Q: The target is a phospholipid-binding protein from Psychrobacter, possibly just one domain of it: MAKKVPEGQQCLNYNGKSPATPSMTVSNIPTGAESLVFVYNDVSNKRMQHGGHGIVEFALPEGATSAEVPRVFGHTYEVPVGIEMVAEYRNRKGEAGGAYKPPCSGGKNHLYTVDVQAWQGDSVLAETTVEMGRY

The starting binder is a nanobody: QVQLQESGGGLVQAGGSLRLSCAASGSDVSELDVDWDRQAPGKQRELVATISDFDTIKYADSVKGRFTISRDNAKNTVYLQMNSLKPEDTAVYYCNAVKELEDGPMTIYWGQGTQVTVSS

Predicted complex (target, then binder):
């Protein structure tokens, strides 16, 4: 059975209810990691791959081996303490921007993912892709 | 706390085989999405194989037909059987897991890696 985006976590255009990034914990963070970078994608839409739904960075406390990452609400430039926007989501001309675009296919069963990366300087120490679900 | 212990890496001649193991503790491996990825010197990390908690399996094109991912619930372990090894398979191999708690956060667990070296 394919995982679905939870009801209400789709974009506001399709009746989302305070949609935000999935709640995430990252464990076994490699020694020396300085931040976690989250790259949000619609892999079913070539224009929205590689961070089309936004890119944010979470600063790690020195020596952290795990992190509870705050949720980032969609459709706003406001981000939680400890989060920086790396790239706003891609949008059509005239649409409001923000740090995170929730799933917004209109129910066309697109696959949404987040790439989660641990960084030290210019090096990626660890990376995985998490399926957020279909919408 | 879920921990992943990789083992089975080493030095092997081209054409040979290795089996990597990813032993889980702190969670049943049946509840995890597990992947193997690899990183060769000077290259980006590359997904090799995945097995979902529902037993959906995917492979990178570069390893299809040579590598097999499997899960052994009795041993709480995911395996990567690597056959017909080539020098370009030389890399550090990482076992990673994602656990989704009902009504809780998705949790990512990164492995520490095991070196595979394929000599010509």
């Amino acid at each position: 059975m394919a995982k679905k985006v939870p009801e209400g976590q789709q974009c506001l255009n399709y009746n989302g209810k305070s949609p935000a990034t999935p709640s995430m914990t990252v464990s076994n963070i490699p020694t020396g990691a300085e931040s976690l970078v989250f790259v949000y994608n619609d892999v079913s839409n070539k224009r929205m791959q590689h961070g089309g739904h936004g890119i944010v960075e979470f600063a790690l406390p020195e020596g952290a081996t795990s992190a509870e990452v705050p949720r980032v609400f969609g459709h706003t430039y406001e981000v939680p303490v400890g989060i920086e926007m790396v790239a706003e989501y891609r949008n059509r001309k005239g649409e409001a921007g923000g740090a995170y675009k929730p799933p917004c296919s209109g129910g066309k069963n697109h696959l949404y993912t987040v790439d989660v990366q641990a960084w030290q300087g210019d090096s990626v120490l660890a990376e995985t892709t998490v399926e957020m679900g279909r919408y | 706390q879920v921990q992943l212990q990789e083992s089975g890496g080493g030095l092997v001649q081209a054409g040979g085989s290795l089996r990597l193991s990813c032993a889980a503790s702190g969670s049943d491996v049946s509840e995890l999405d597990v992947d193997w990825d690899r990183q060769a010197p000077g290259k980006q990390r590359e997904l090799v194989a995945t097995i979902s908690d529902f037993d959906t399996i995917k492979y990178a094109d570069s390893v299809k037909g040579r590598f097999t991912i499997s899960r052994d619930n009795a041993k709480n372990t995911v395996y990567l059987q690597m056959n017909s090894l080539k020098p370009e398979d030389t890399a550090v191999y990482y076992c990673n897991a994602v656990k989704e708690l009902e009504d809780g956060p998705m949790t990512i667990y990164w492995g520490q890696g095991t070196q595979v070296t394929v000599s010509s």

Where do they meet?

A: The nanobody's CDR3 runs along the target strand from Met24 to Ser27, pairing backbone to backbone, and reaches a neighbouring strand around Thr128 and Val130. Framework Trp110 lies among target residues including Val26, Ile29, Leu36 and Ala118, while CDR2 meets the target's N-terminus. All structures and outcomes here come from computation, not measurement. Residues are numbered sequentially along each chain, without an antibody numbering scheme.

Q: The binder's Tyr109, in CDR3, rests against target Ser27. What does Y109L do?

A: Predicted affinity is essentially unchanged, so the starting design remains the current lead. Leucine also touches Ser27, suggesting that this contact needs no aromatic ring.

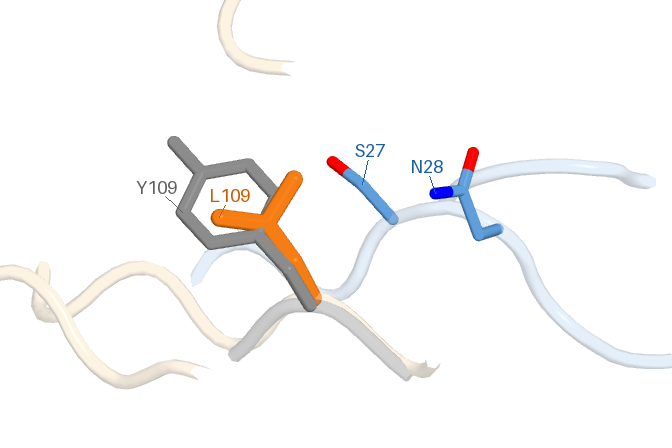
Y109L beside target Ser27 and Asn28, with the old side chain gray, the new one orange and target residues blue. In every panel, a dashed line is a polar contact in that particular model; some don't hold up in repeat predictions, and the text doesn't count them.

Q: And Y109T, which puts a small polar residue against Ser27?

A: Again the prediction holds level. Threonine keeps the contact, and although the salt bridge from binder Lys58 to target Glu131 disappears, there is no evident net cost.

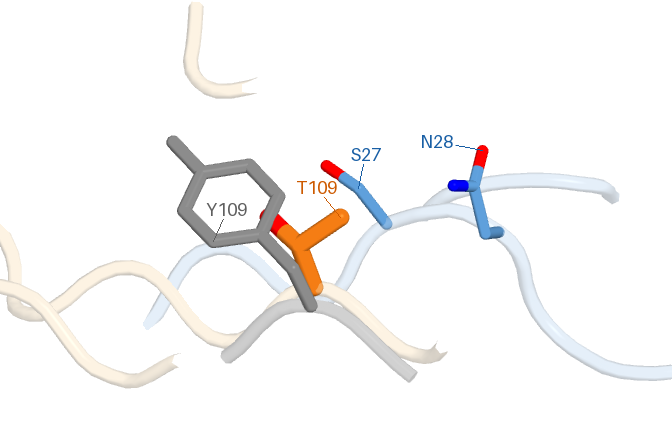
Y109T with target Ser27 and Asn28.

Q: Pro105 in CDR3 touches target Ser23 and Met24. How does P105W fare?

A: This mutant is predicted to bind more weakly. It has no reliable placement on the target, so contacts cannot explain the loss. Proline may help shape the loop, or tryptophan may be too bulky.

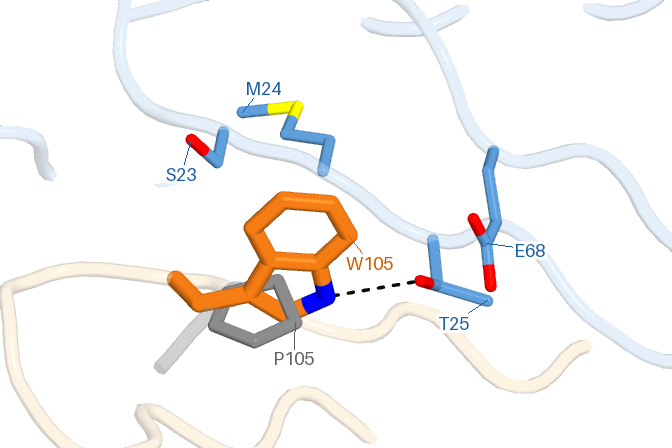
P105W with target Ser23, Met24, Thr25 and Glu68.

Q: Asp35 in CDR1 hydrogen-bonds to target Thr128. What about D35E?

A: Predicted affinity stays about the same. Glutamate makes the same hydrogen bond, so there seems to be room for a longer acid.

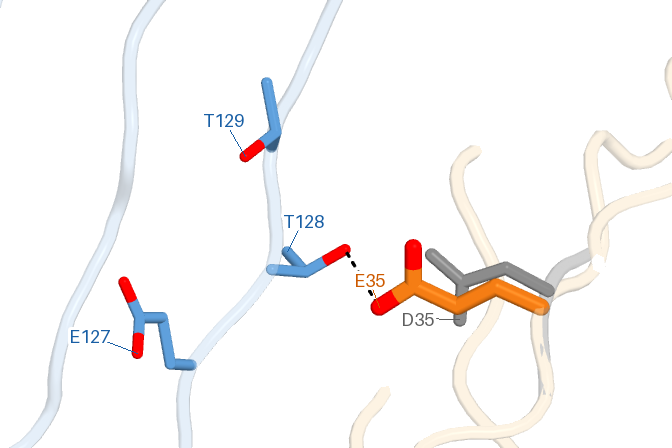
D35E with target Glu127, Thr128 and Thr129.

Q: Ile108 in CDR3 contacts target Met24, Val26, Val116, Thr128 and Val130, and its backbone bonds to Thr25 and Ser27. What happens with I108N?

A: Predicted affinity falls sharply, and no dependable binding arrangement emerges. Asparagine is similar in size but polar, and a largely hydrophobic patch probably offers its amide too little to compensate for losing water.

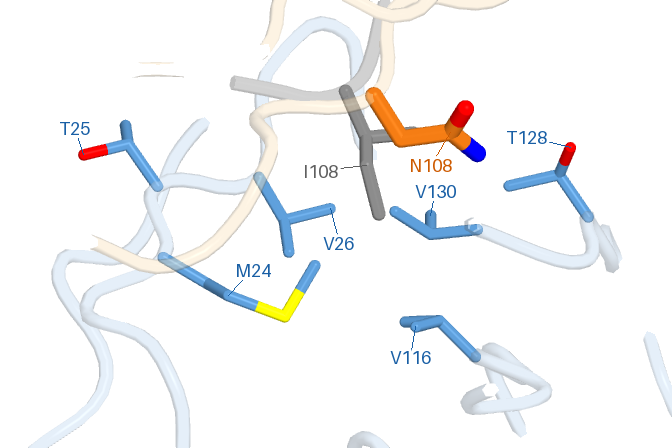
I108N laid onto the earlier design's pose, with target Met24, Thr25, Val26, Val116, Thr128 and Val130.

Q: Glu100 in CDR3 lies against target Lys3 and forms a salt bridge with it. What does E100H do?

A: Predicted affinity rises, and this mutant becomes the current lead. Histidine still lies against Lys3, which now forms salt bridges with binder Asp33 and Asp53 instead. Binder Met106 also reaches target Met132, while Pro105 loses its contacts. Removing the glutamate plausibly frees the lysine to pair with the aspartates, so giving up a salt bridge need not be a loss.

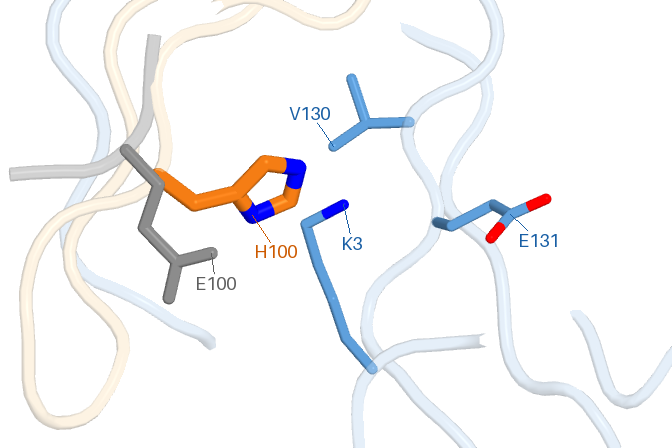
E100H with target Lys3, Val130 and Glu131.

Q: Asn96, at the base of CDR3, only grazes target Glu127 and Thr128. How does N96F compare with the current lead?

A: It is predicted to bind more weakly. Phenylalanine settles against Thr128, but binder Asp35 loses its hydrogen bond to that residue, and Trp110 loses contact with target Glu127. The ring seems to disturb more than it adds.

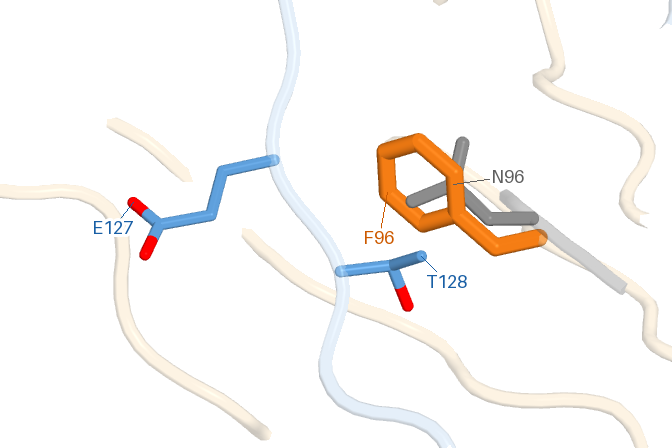
N96F with target Glu127 and Thr128.

Q: What about Y109F, which removes the hydroxyl from the tyrosine beside target Ser27?

A: There is no real change in predicted affinity, and tyrosine stays. Phenylalanine touches target Ser27 and Asn28, so the hydroxyl appears dispensable.

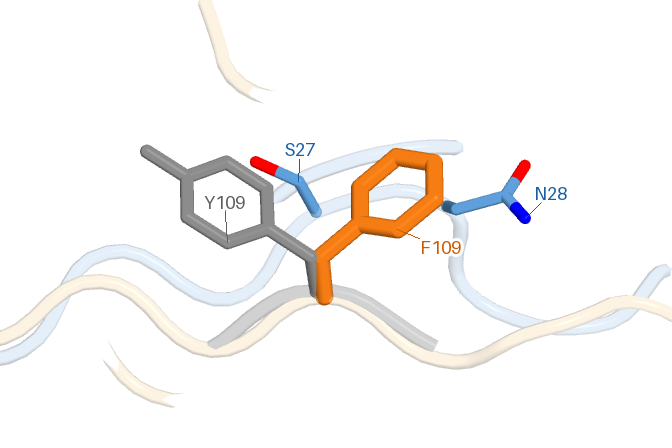
Y109F with target Ser27 and Asn28.

Q: Met106 in CDR3 contacts target Pro22, Met24, Val130 and Met132, with backbone hydrogen bonds to Ser23 and Thr25. What comes of M106V?

A: The mutant is predicted to bind much more tightly and takes over as the current lead, carrying E100H with it. Valine keeps the backbone bonds and touches Pro22 and Val130, but neither methionine. Binder Ile108 gains contact with target Thr128. The contacts alone hardly explain so large a gain. Valine branches at its beta carbon and favors an extended backbone, so it may steady the strand pairing.

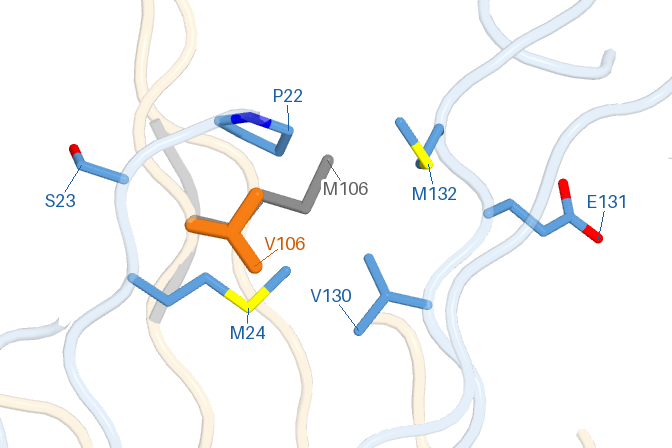
M106V with target Pro22, Ser23, Met24, Val130, Glu131 and Met132.

Q: In the current lead, Tyr109 touches target Ser27 and Asn28. What does Y109P do?

A: Predicted affinity falls steeply, and the binder cannot be placed with any certainty. Since leucine, threonine and phenylalanine are tolerated, the likely problem is the backbone. Proline restricts its angles and lacks an amide hydrogen, which could distort the strand between Ile108 and Trp110.

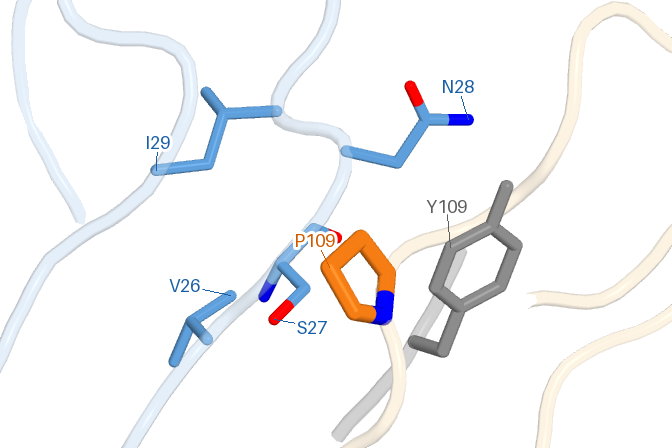
Y109P laid onto the earlier design's pose, with target Val26, Ser27, Asn28 and Ile29.

Q: Gly104 in CDR3 just brushes target Pro22. And G104D?

A: Weaker binding is predicted. Aspartate finds no lasting partner on the target, and binder Val106 loses contact with target Val130, although Pro105 regains Ser23 and Met24. Glycine may allow a turn that positions the following residues better.

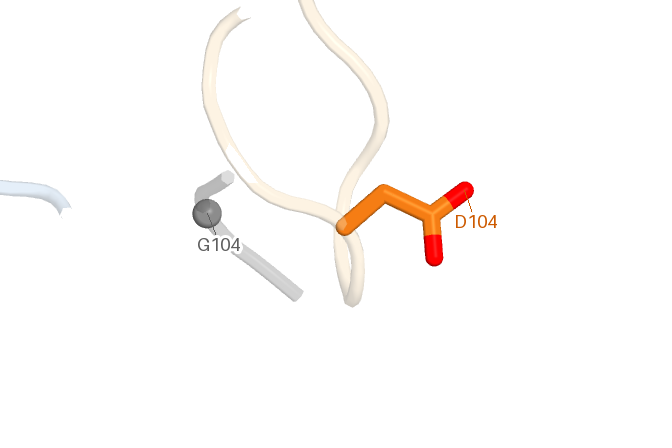
G104D with the old binder laid onto the new pose and no target residue close enough to be drawn.

Q: Asp33 in CDR1 forms a salt bridge with target Lys3. What happens when D33R reverses its charge?

A: Predicted affinity falls. Arginine hydrogen-bonds to target Thr128 and the backbone of Thr129, but the salt bridges to Lys3 from both position 33 and binder Asp53 are gone. The new bonds apparently cannot make up for losing the acidic pairing around that lysine.

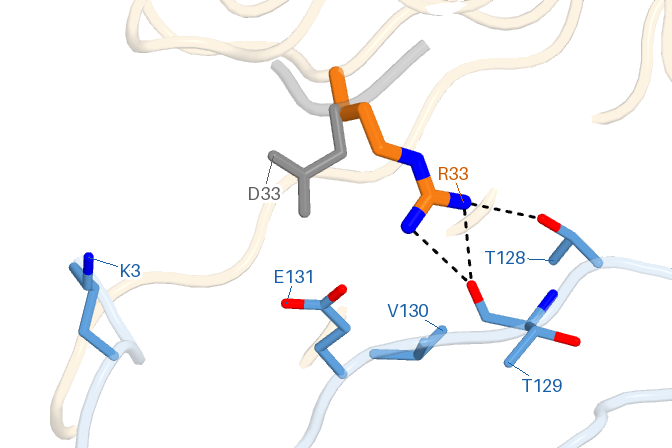
D33R with target Lys3, Thr128, Thr129, Val130 and Glu131.

Q: Phe54 in CDR2 rests on target Met1. What is the effect of F54Y?

A: Tighter binding is predicted, so F54Y joins E100H and M106V in the current lead. Tyrosine keeps Met1, extends to target Ala2 and Glu131, and hydrogen-bonds to Glu131. The added hydroxyl probably accounts for the gain, even though binder Asp33 now sits close to the like charge of Glu131.

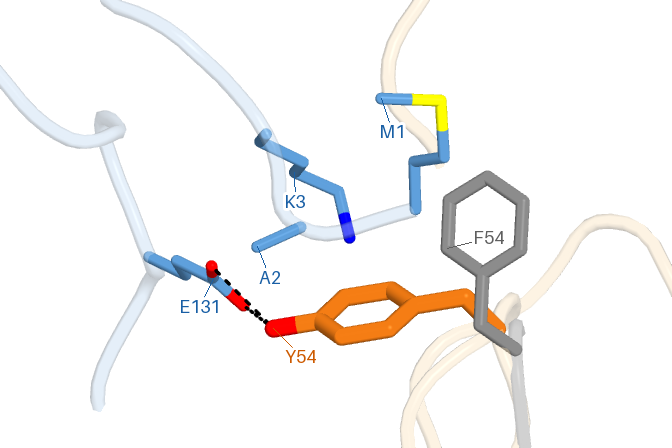
F54Y with target Met1, Ala2, Lys3 and Glu131.

Q: Thr107 in CDR3 makes only glancing contact with target Thr25. How does T107H do?

A: Predicted affinity hardly moves, and threonine is kept. Histidine lies more fully against Thr25 to no clear benefit. Side chains alternate along a strand, so this one probably faces away from the hydrophobic patch that positions 106 and 108 share.

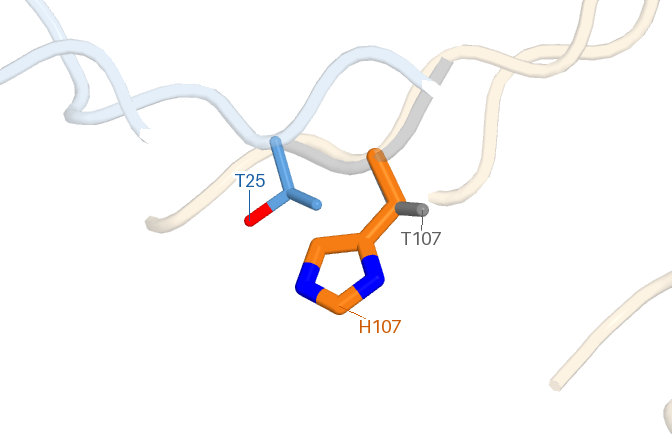
T107H with target Thr25.

Q: Ile108 now touches target Val26, Val116, Thr128 and Val130, still with backbone bonds to Thr25 and Ser27. What about I108P?

A: The mutant is predicted to bind far more weakly, with no trustworthy model of the complex. Proline is nonpolar, but it cannot donate a backbone hydrogen bond and fits poorly in a strand, so it likely breaks the pairing.

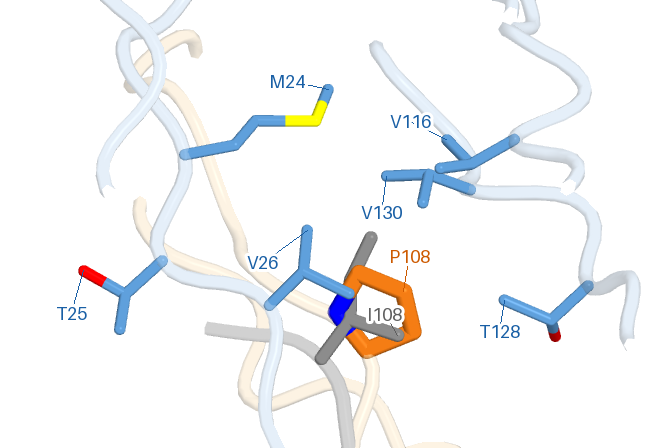
I108P laid onto the earlier design's pose, with target Met24, Thr25, Val26, Val116, Thr128 and Val130.

Q: Tyr54 contacts target Met1, Ala2 and Glu131, hydrogen-bonding to the glutamate. What does Y54E do?

A: Predicted affinity drops. The new side chain touches only Met1. It lacks both the ring and the hydroxyl donor, and its negative charge is probably unwelcome near Glu131.

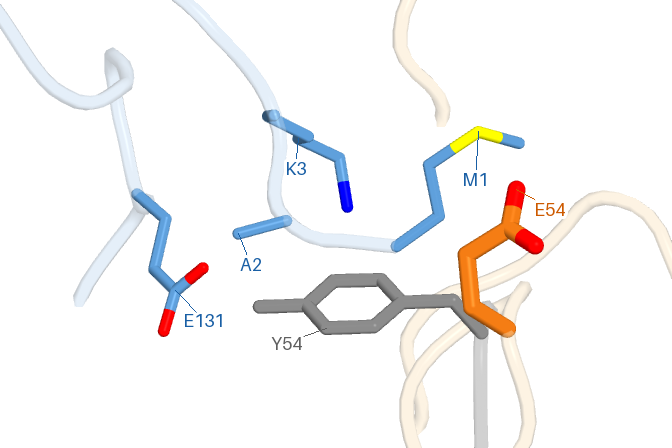
Y54E with target Met1, Ala2, Lys3 and Glu131.

Q: And I108V, which shortens the side chain lying against target Val26, Val116, Thr128 and Val130?

A: Predicted binding is comparable, and isoleucine stays. Valine keeps the backbone bonds to Thr25 and Ser27, though its side chain reaches only Val26. Set beside asparagine and proline, this suggests that being hydrophobic and suited to a strand matters more than filling the whole patch.

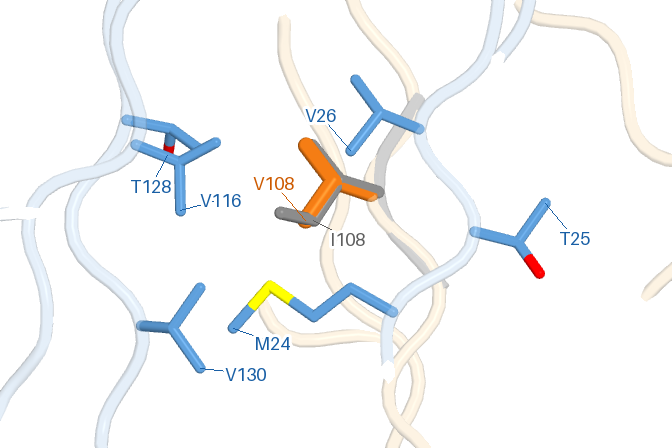
I108V with target Met24, Thr25, Val26, Val116, Thr128 and Val130.

Q: Which design comes out best overall?

A: The one carrying F54Y, E100H and M106V, which is predicted to bind far more tightly than the starting nanobody, with a confidently modelled interface. Its sequence is: QVQLQESGGGLVQAGGSLRLSCAASGSDVSELDVDWDRQAPGKQRELVATISDYDTIKYADSVKGRFTISRDNAKNTVYLQMNSLKPEDTAVYYCNAVKHLEDGPVTIYWGQGTQVTVSS

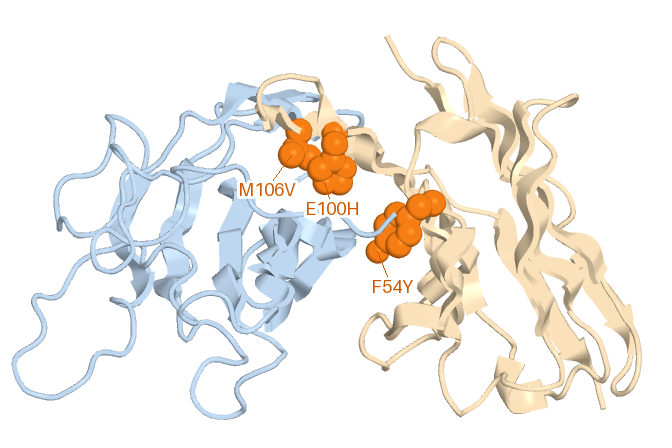
The whole final complex, with the target pale blue, the binder pale orange and the side chains that differ from the start as orange spheres.

Q: What does this target want from a binder?

A: The predictions favor a CDR3 strand that pairs with the target backbone at Ser23, Thr25 and Ser27, with hydrophobic, beta-branched side chains: valine at binder position 106 and isoleucine or valine at 108. Binder Trp110 covers the adjoining hydrophobic surface and Arg45 bonds to the backbone of target Leu125, though neither is tested by mutation.

Near the target's N-terminus, they favor binder Asp33 and Asp53 pairing with Lys3, and histidine at 100, which in the final design also bonds to the backbone of target Glu131. Tyrosine at 54 spans target Met1 and Glu131, and either aspartate or glutamate at 35 serves target Thr128. Binder positions 107 and 109 allow some freedom.

The predictions argue against proline at 108 or 109, asparagine at 108, arginine at 33, glutamate at 54 and phenylalanine at 96. They also favor keeping Gly104 and Pro105 over the aspartate and tryptophan tried there.